# Design review: a nanobody against an Actinoplanes anti-anti-sigma factor

A proline set within a helix is the most distinctive residue of this site on an anti-anti-sigma factor from Actinoplanes. Nonpolar and charged side chains surround it, and the site extends onto neighbouring strands.

Target sequence: MASPSSPRTDSGGPARPASAAVRLRPLEITVLRHPLGVRLRGEVDLATVPRLEPVLELLLDAPGDVVVDLGGVTFLDVGGGRALARTALLLRPTGRQVHLRAASPFVCRVLFLLGWADLFVLPEPA

Starting nanobody: EVQLVESGGGVVQPGGSLRLSCVASRITVSETVMAWYRQTPGNQRDWLATITSRGRLAYADSVKGRFTVSRDNAKNTVYLQMNSLRPEDTALYYCRDLYTEYWGQGTLVTVSS

Co-folded model of the target and the binder:
């Protein structure tokens, strides 16, 4: 629980360089034009969702289906899943779908366990 | 190709202020998503702030309340106003158009007494 001040803390508790505490790349977001969407790299969770939400809102304002490329996503928690699910739900009344691309088996499992997998058009098996 | 030129960096004392500029070419800053990042040696770039085409703003917790993003459409420029600077704000600062993966040279900010 430590390190509200920084990821950080201390060495105490999880050492910063431990595998789970290793500073990973922050969430990087690339906006896609054709097709409309986003490519995400890194971790999509409570700490990173605030930088993602403004971009997801922008996608709501444009026409057409939306792609979310998850090929670079290494971790997804309930906050991240909720942000994606909310986008899909907001698009649904206008017949627009969210297409997940390159989602790992882990990411797909998380969405399934949270009850949100059916909100998306899932990638075909490779 | 998109080109982004960051400027306005320099040396400033703790508690001071500085305004960075990001002049864009080949894109219109009011029609894209612009973000600011910073990088210290040996570390990856950290996200600081975003301004969308609709004017929606978002800030990292570490700078919220101290840094402000704005833009001047006539000059096709995005700004980062940095107030209450601290030594840990010392870094190379970049702007980025989120529609591309282009990174410019950045502008160096040094906060030291």
């Amino acid at each position: 629980m430590a390190s509200p001040s920084s990821p950080r803390t201390d060495s105490g508790g999880p050492a910063r360089p431990a595998s789970a505490a290793v500073r990973l790349r922050p969430l990087e977001i690339t906006v896609l034009r054709h097709p409309l969407g986003v490519r995400l790299r890194g971790e999509v969770d409570l700490a990173t969702v605030p930088r993602l939400e403004p971009v997801l809102e922008l996608l709501l304002d444009a026409p057409g289906d939306v792609v979310v490329d998850l090929g670079g996503v290494t971790f997804l928690d309930v906050g991240g899943g909720r942000a994606l699910a909310r986008t899909a739900l907001l698009l649904r009344p206008t017949g627009r779908q969210v297409h997940l691309r390159a989602a790992s088996p882990f990411v797909c499992r998380v969405l399934f366990l949270l009850g949100w997998a059916d909100l998306f058009v899932l990638p075909e098996p490779a | 190709e998109v080109q982004l030129v960051e400027s306005g960096g320099g040396v400033v004392q703790p508690g001071g202020s500085l305004r960075l500029s990001c002049v864009a070419s080949r894109i219109t800053v009011s029609e894209t998503v612009m973000a600011w990042y910073r990088q210290t040696p040996g570390n990856q770039r950290d996200w600081l702030a975003t301004i969308t085409s609709r004017g929606r703003l978002a800030y990292a917790d570490s700078v919220k309340g101290r840094f402000t993003v704005s833009r001047d459409n006539a000059k096709n420029t995005v700004y980062l106003q940095m107030n209450s600077l601290r030594p840990e704000d010392t870094a190379l600062y970049y702007c980025r158009d989120l529609y591309t993966e282009y990174w410019g040279q950045g502008t160096l900010v040094t906060v030291s007494s």

Every structure and outcome here is a computed prediction, untested by experiment. Residues are numbered sequentially along each chain, not by an antibody scheme.

At the start, the binder's CDR2 loop covers that proline, target P54, while CDR3 lies against the strands. Changes are always to the binder, and each round starts from, and is compared with, the best design so far.

## Round 1

The changes are R54→K, R96→V, Y99→A and E101→D. Beforehand, R54 forms a salt bridge with target D61, R96 hydrogen-bonds to target I29 and T30, Y99 rests on target V31 and R33, and E101 pairs with target R39. The variant underperforms badly in silico and is dropped. It has no reliable placement on the target, so no single change can be blamed.

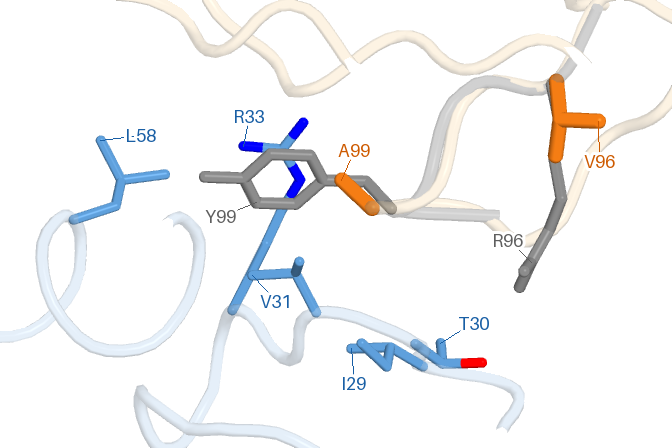
Y99→A and R96→V are overlaid on the earlier pose near target I29, T30, V31 and R33, with old side chains gray, new ones orange and target residues blue. The close-ups each come from a single predicted structure, whose polar contacts are dashed; the discussion ignores those that don't recur across predictions.

## Round 2

This round combines E31→K, R54→T, L57→I and Y99→V. Binder E31 and L57 have no steady contacts, R54 pairs with target D61, and Y99 covers target V31 and R33. The modelled interaction gets stronger, and all four changes carry forward.

K31 makes a backbone hydrogen bond to target R33, V99 keeps the tyrosine's partners, and T54 only grazes the helix. The pose shifts, bringing binder V33, R56 and E101 to target V31, D61 and T30 respectively, while binder R96 loses its hydrogen bonds and Q44 leaves target P26. The gain may come from this overall reseating.

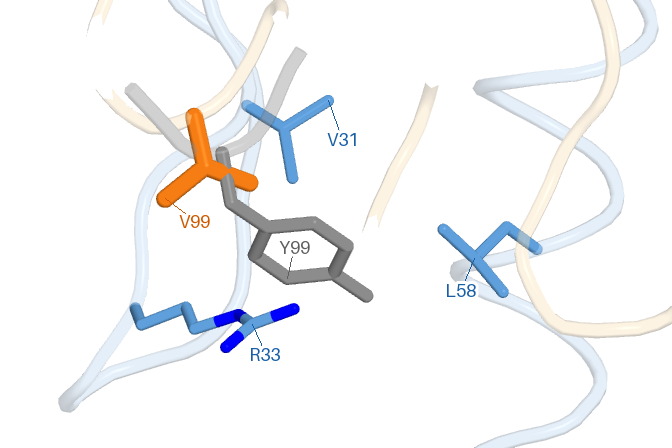
Y99→V is shown with target V31, R33 and L58.

## Round 3

Next come T28→D, at a position without steady contacts, and S53→Y, where serine just brushes target L58. The pair is predicted to strengthen binding and is kept.

In a shifted pose, binder Y53 and T52 both lie against target L58, and E101 gains a salt bridge to target R41. Binder D28 makes no steady contact, so better burial of the leucine is the likelier explanation, though neither change is tested alone.

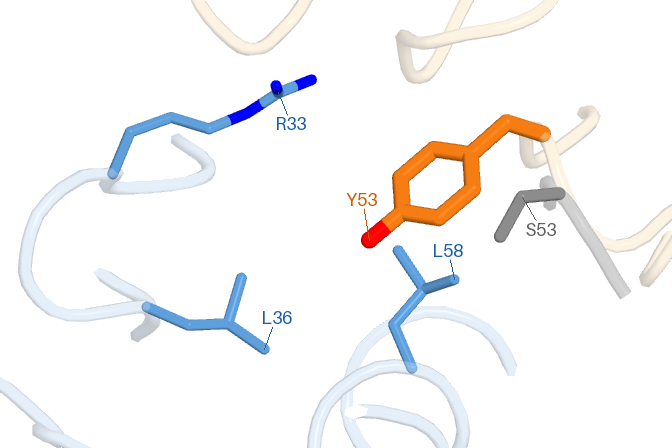
S53→Y is shown with target R33, L36 and L58.

## Round 4

T52→Y and Y53→K replace two residues touching target L58, with T52 also meeting target P54. The modelled interaction gets much weaker, and both are discarded. No dependable pose emerges. Tyrosine may crowd the helix at position 52, and lysine may be a poor cover for leucine.

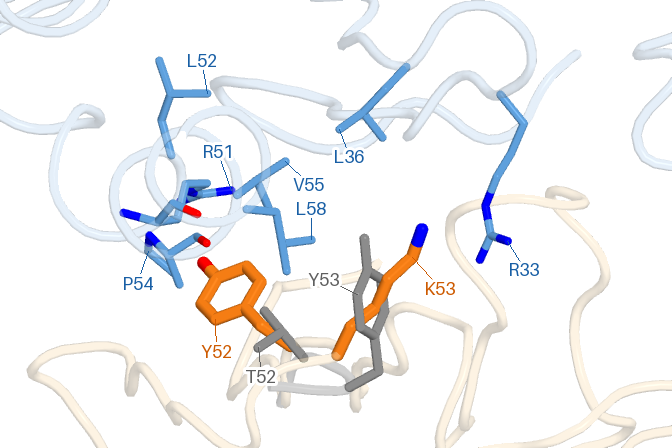
T52→Y and Y53→K are overlaid on the earlier pose near target P54, V55 and L58.

## Round 5

R96→Q alters a residue now salt-bridged to target E28, and Y102→L one with no steady contact. This variant underperforms by a wide margin in silico. Neither new residue engages the target, and although binder W47 reaches target P50, E101 loses target R41. Losing both charge pairs plausibly loosens CDR3.

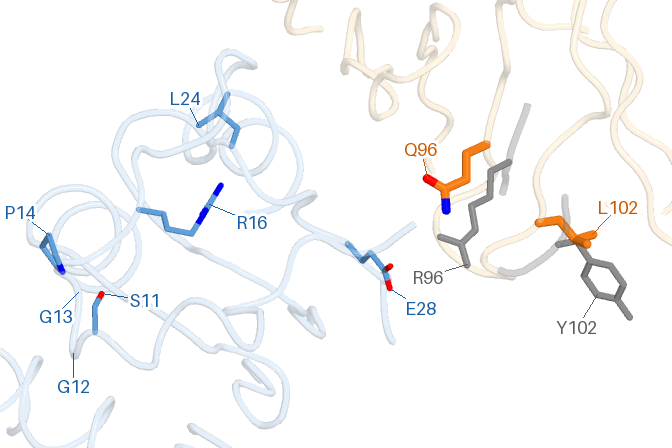
R96→Q and Y102→L are shown with target P14, R16, L24 and E28.

## Round 6

T32→Y comes with Y102→F. Binder T32 skims target R33, while Y102 has no regular partner. Together they are predicted to weaken binding greatly. The variant cannot be placed with confidence, and the sparse original contacts do not explain why.

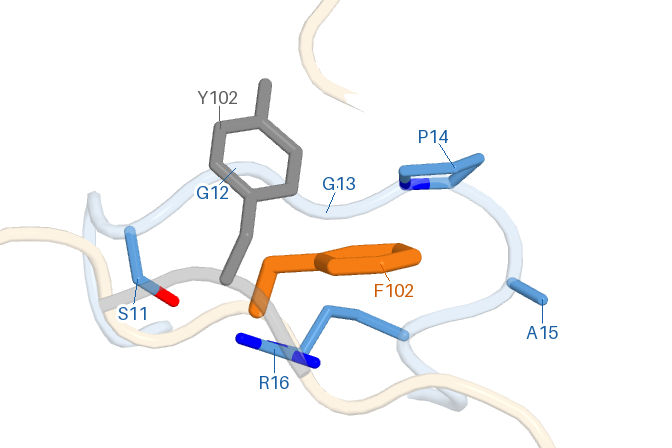
Y102→F is overlaid on the earlier pose near target residues S11 through R16.

## Round 7

Y53→N replaces the ring on target L58, and R56→K replaces an arginine that lies on target P54 and pairs with target E57. The modelled interaction gets far weaker.

K56 retains the salt bridge and proline contact, but N53 hardly reaches target L58. Binder T52 also leaves that leucine, and E101 loses target R41. Uncovering the leucine is a likely contributor.

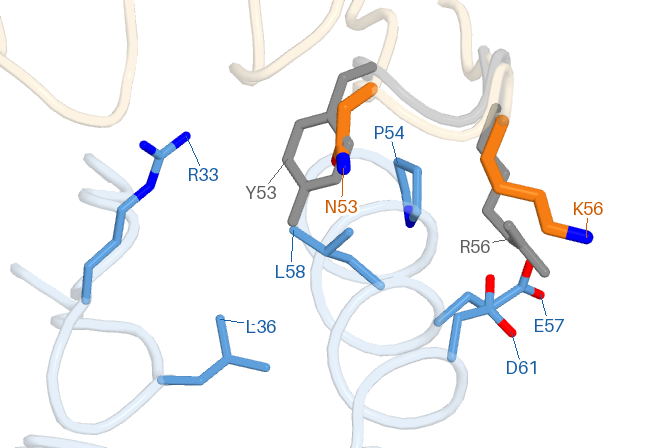
R56→K and Y53→N are shown with target P54, E57 and L58.

## Round 8

The changes are T54→R and L98→V. Binder T54 now sits against target L58, and L98 shares a backbone-to-backbone hydrogen bond with target V31. In silico, the variant underperforms heavily, with no trustworthy pose. The original arginine may no longer fit the reseated loop, or branched valine may disturb the backbone pairing.

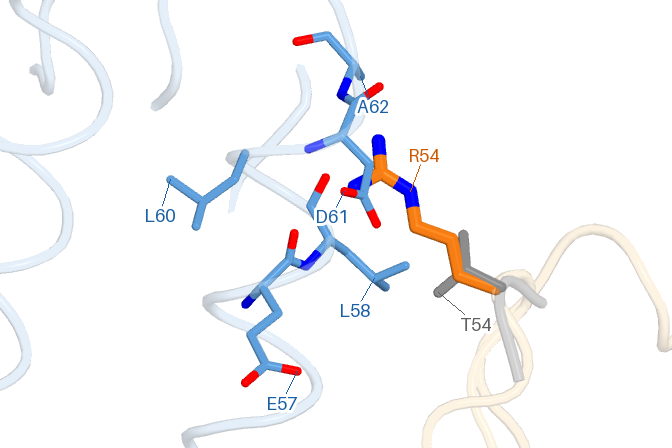
T54→R is overlaid on the earlier pose near target E57, L58 and D61.

## Round 9

T54→F changes the same neighbour of target L58, alongside T100→R at a position without steady contacts. The pair is predicted to weaken binding sharply. Again no reliable pose forms. Both this round and the previous one would fit limited room at binder position 54, but each includes a second change.

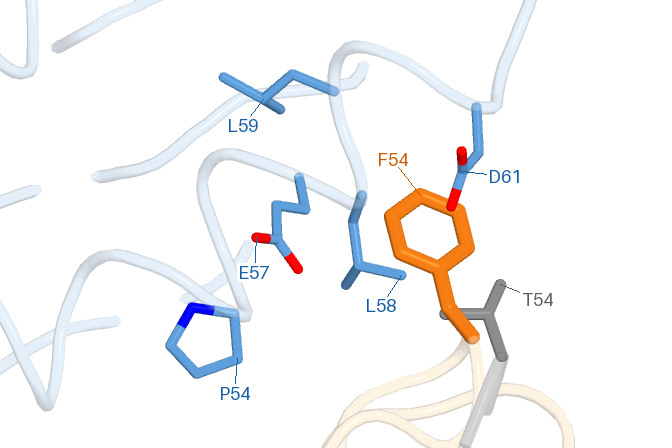
T54→F is overlaid on the earlier pose near target E57, L58 and D61.

## Round 10

This round makes T32→I, R56→G, T100→V and Y102→V. Binder R56 engages target P54 and E57, T32 grazes target R33, and the others have no steady partners. The modelled interaction gets weaker.

G56 scarcely meets the proline, and the shifted pose separates binder E101 from target R39. The other new residues add no contacts, so reduced coverage of the helix may explain the decline.

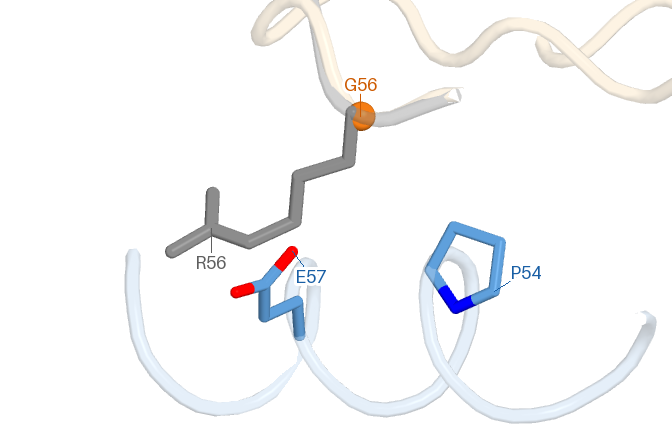
R56→G is shown near target P54 and E57, with the old binder overlaid on the new pose.

## Round 11

E101→P is paired with Y102→W. Binder E101 hydrogen-bonds to target T30 and bridges to target R39 and R41, while sitting near the like charge of target E28. Binder Y102 has no steady contact. The result underperforms severely in silico.

Neither replacement holds the target, and binder R96 loses target E28. Proline removes the carboxylate that suits this basic patch and may also distort CDR3.

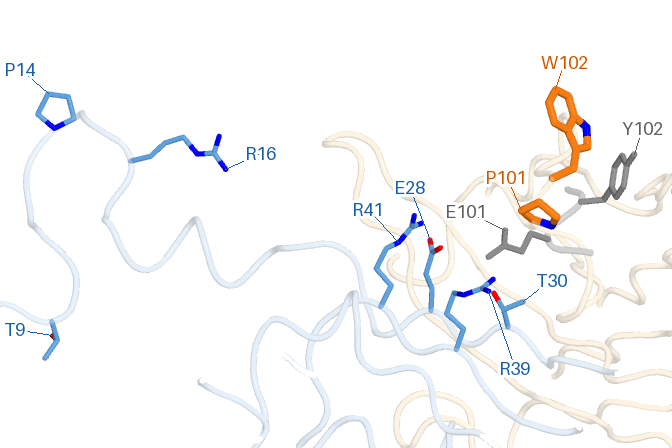
E101→P and Y102→W are shown with target E28, T30, R39 and R41.

## Round 12

V33→K, Y53→D, L98→D and Y102→L arrive together. Binder V33 and L98 meet target V31, Y53 covers target L58, and Y102 has no steady partner. These changes are predicted to weaken binding substantially. No convincing pose remains, possibly because charges placed beside nonpolar residues are costly to bury.

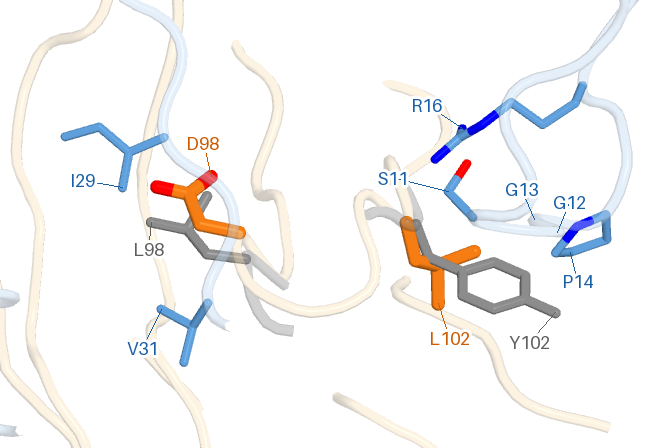
L98→D and Y102→L are overlaid on the earlier pose near target P14, R16, I29 and V31.

## Round 13

T54→N changes a contact with target L58, and E101→G changes the partner of target T30, R39 and R41. The modelled interaction becomes much weaker, leaving the round 3 variant as the best design so far.

N54 hydrogen-bonds to target D61, but G101 holds nothing steadily. As in round 11, losing the glutamate is a plausible cause, though lost packing on the leucine may contribute.

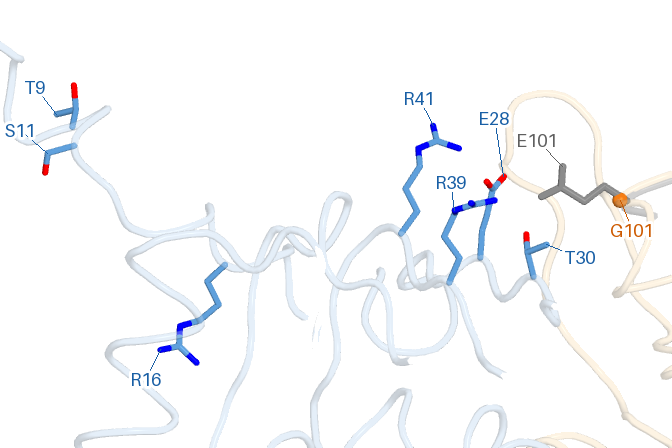
E101→G is shown with target E28, T30, R39 and R41.

## Round 14

R56→N and A58→G alter two residues resting on target P54, with R56 also salt-bridged to target E57. The variant outperforms the best design so far in silico, and both changes are kept.

N56 still lies against target P54 and E57, and both it and binder T54 now hydrogen-bond to target D61. G58 only brushes the proline, while binder W47 gains target P50 and E101 loses target R39. The smaller side chains may let CDR2 settle better on the helix, where short hydrogen-bond donors suit the aspartate.

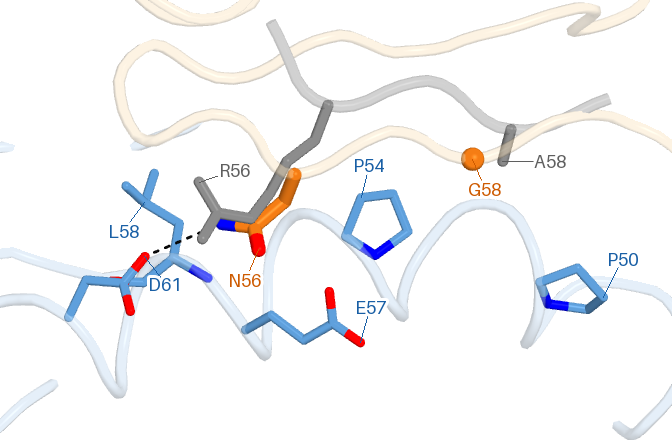
R56→N and A58→G are shown with target P50, P54, E57 and D61.

## Round 15

T50→N and Y53→W change residues touching target P54 and L58 respectively. They are predicted to weaken binding markedly and are dropped.

W53 spreads across target V31, R33, L36 and L58, and E101 regains target R39. However, binder N50 leaves the proline, W47 loses target P50, and T54 loses target D61. Either change may unseat the binder from the helix, outweighing the ring's broader contact.

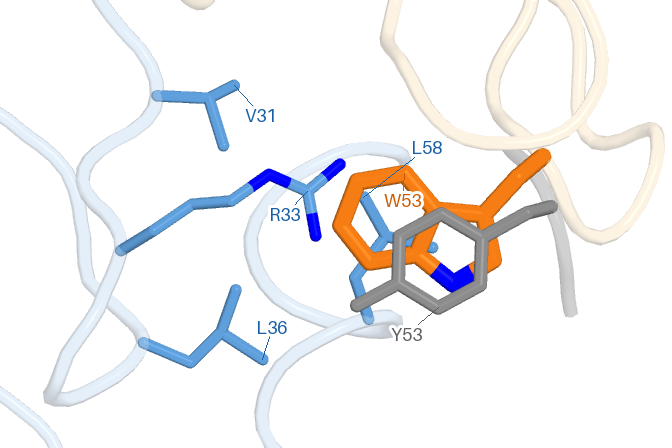
Y53→W is shown with target V31, R33, L36 and L58.

## Round 16

The changes are K31→L, T54→N, N56→K and V99→F. Binder K31 bonds to target R33, T54 and N56 lie on the helix and bond to target D61, and V99 touches target V31 and R33. The variant underperforms greatly in silico.

N54 and K56 still engage target D61, and F99 adds target L32. But L31 loses its hydrogen bond, N54 leaves target L58, E101 leaves target T30, and R96 trades target E28 for the backbone of target I29. These scattered losses may add up.

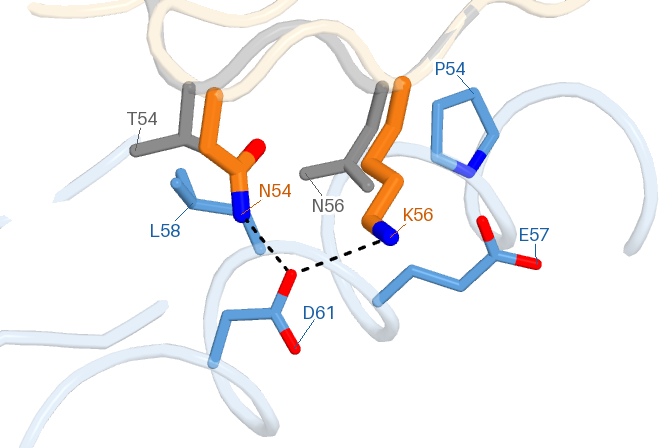
N56→K and T54→N are shown with target P54, E57, L58 and D61.

## The best design and what the target wants

The round 14 variant is the best overall and far outperforms the starting nanobody in silico. It carries T28→D, E31→K, S53→Y, R54→T, R56→N, L57→I, A58→G and Y99→V, and its interface is predicted with confidence.

Final sequence: EVQLVESGGGVVQPGGSLRLSCVASRIDVSKTVMAWYRQTPGNQRDWLATITYTGNIGYADSVKGRFTVSRDNAKNTVYLQMNSLRPEDTALYYCRDLVTEYWGQGTLVTVSS

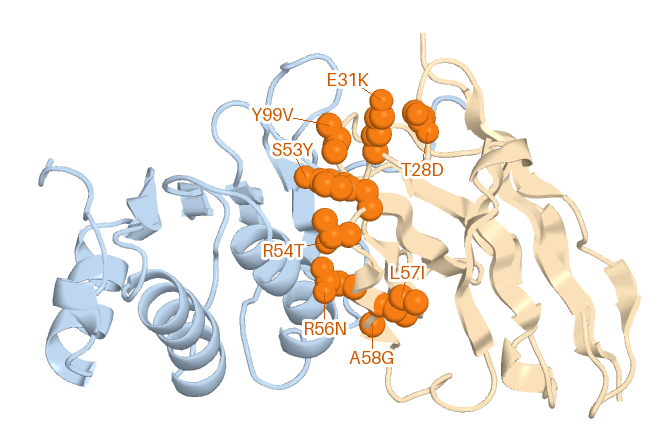
The final complex shows the target in pale blue and the binder in pale orange, with side chains that differ from the start as orange spheres.

On the helix, the predictions favor a compact CDR2: T50 on target P54, T52 and aromatic Y53 over target L58, and short hydrogen-bond donors at 54 and 56 facing target D61, accompanied by glycine at 58. Framework W47 adds a broad ring against target P50 and R51.

On the strands, they favor small nonpolar residues at binder 33 and 99 around target V31, with backbone hydrogen bonds linking binder L98 to target V31 and binder K31 to target R33. They also favor arginine at 96 opposite target E28, and glutamate at 101 reaching target T30 and R41. Salt bridges to target E57 and R39 appear dispensable.

The predictions argue against bulky residues at binder 52 or 54, charges at 33, 53 or 98, and removing the charge at 96 or 101. Because every round combines changes, these preferences for individual positions remain inferences.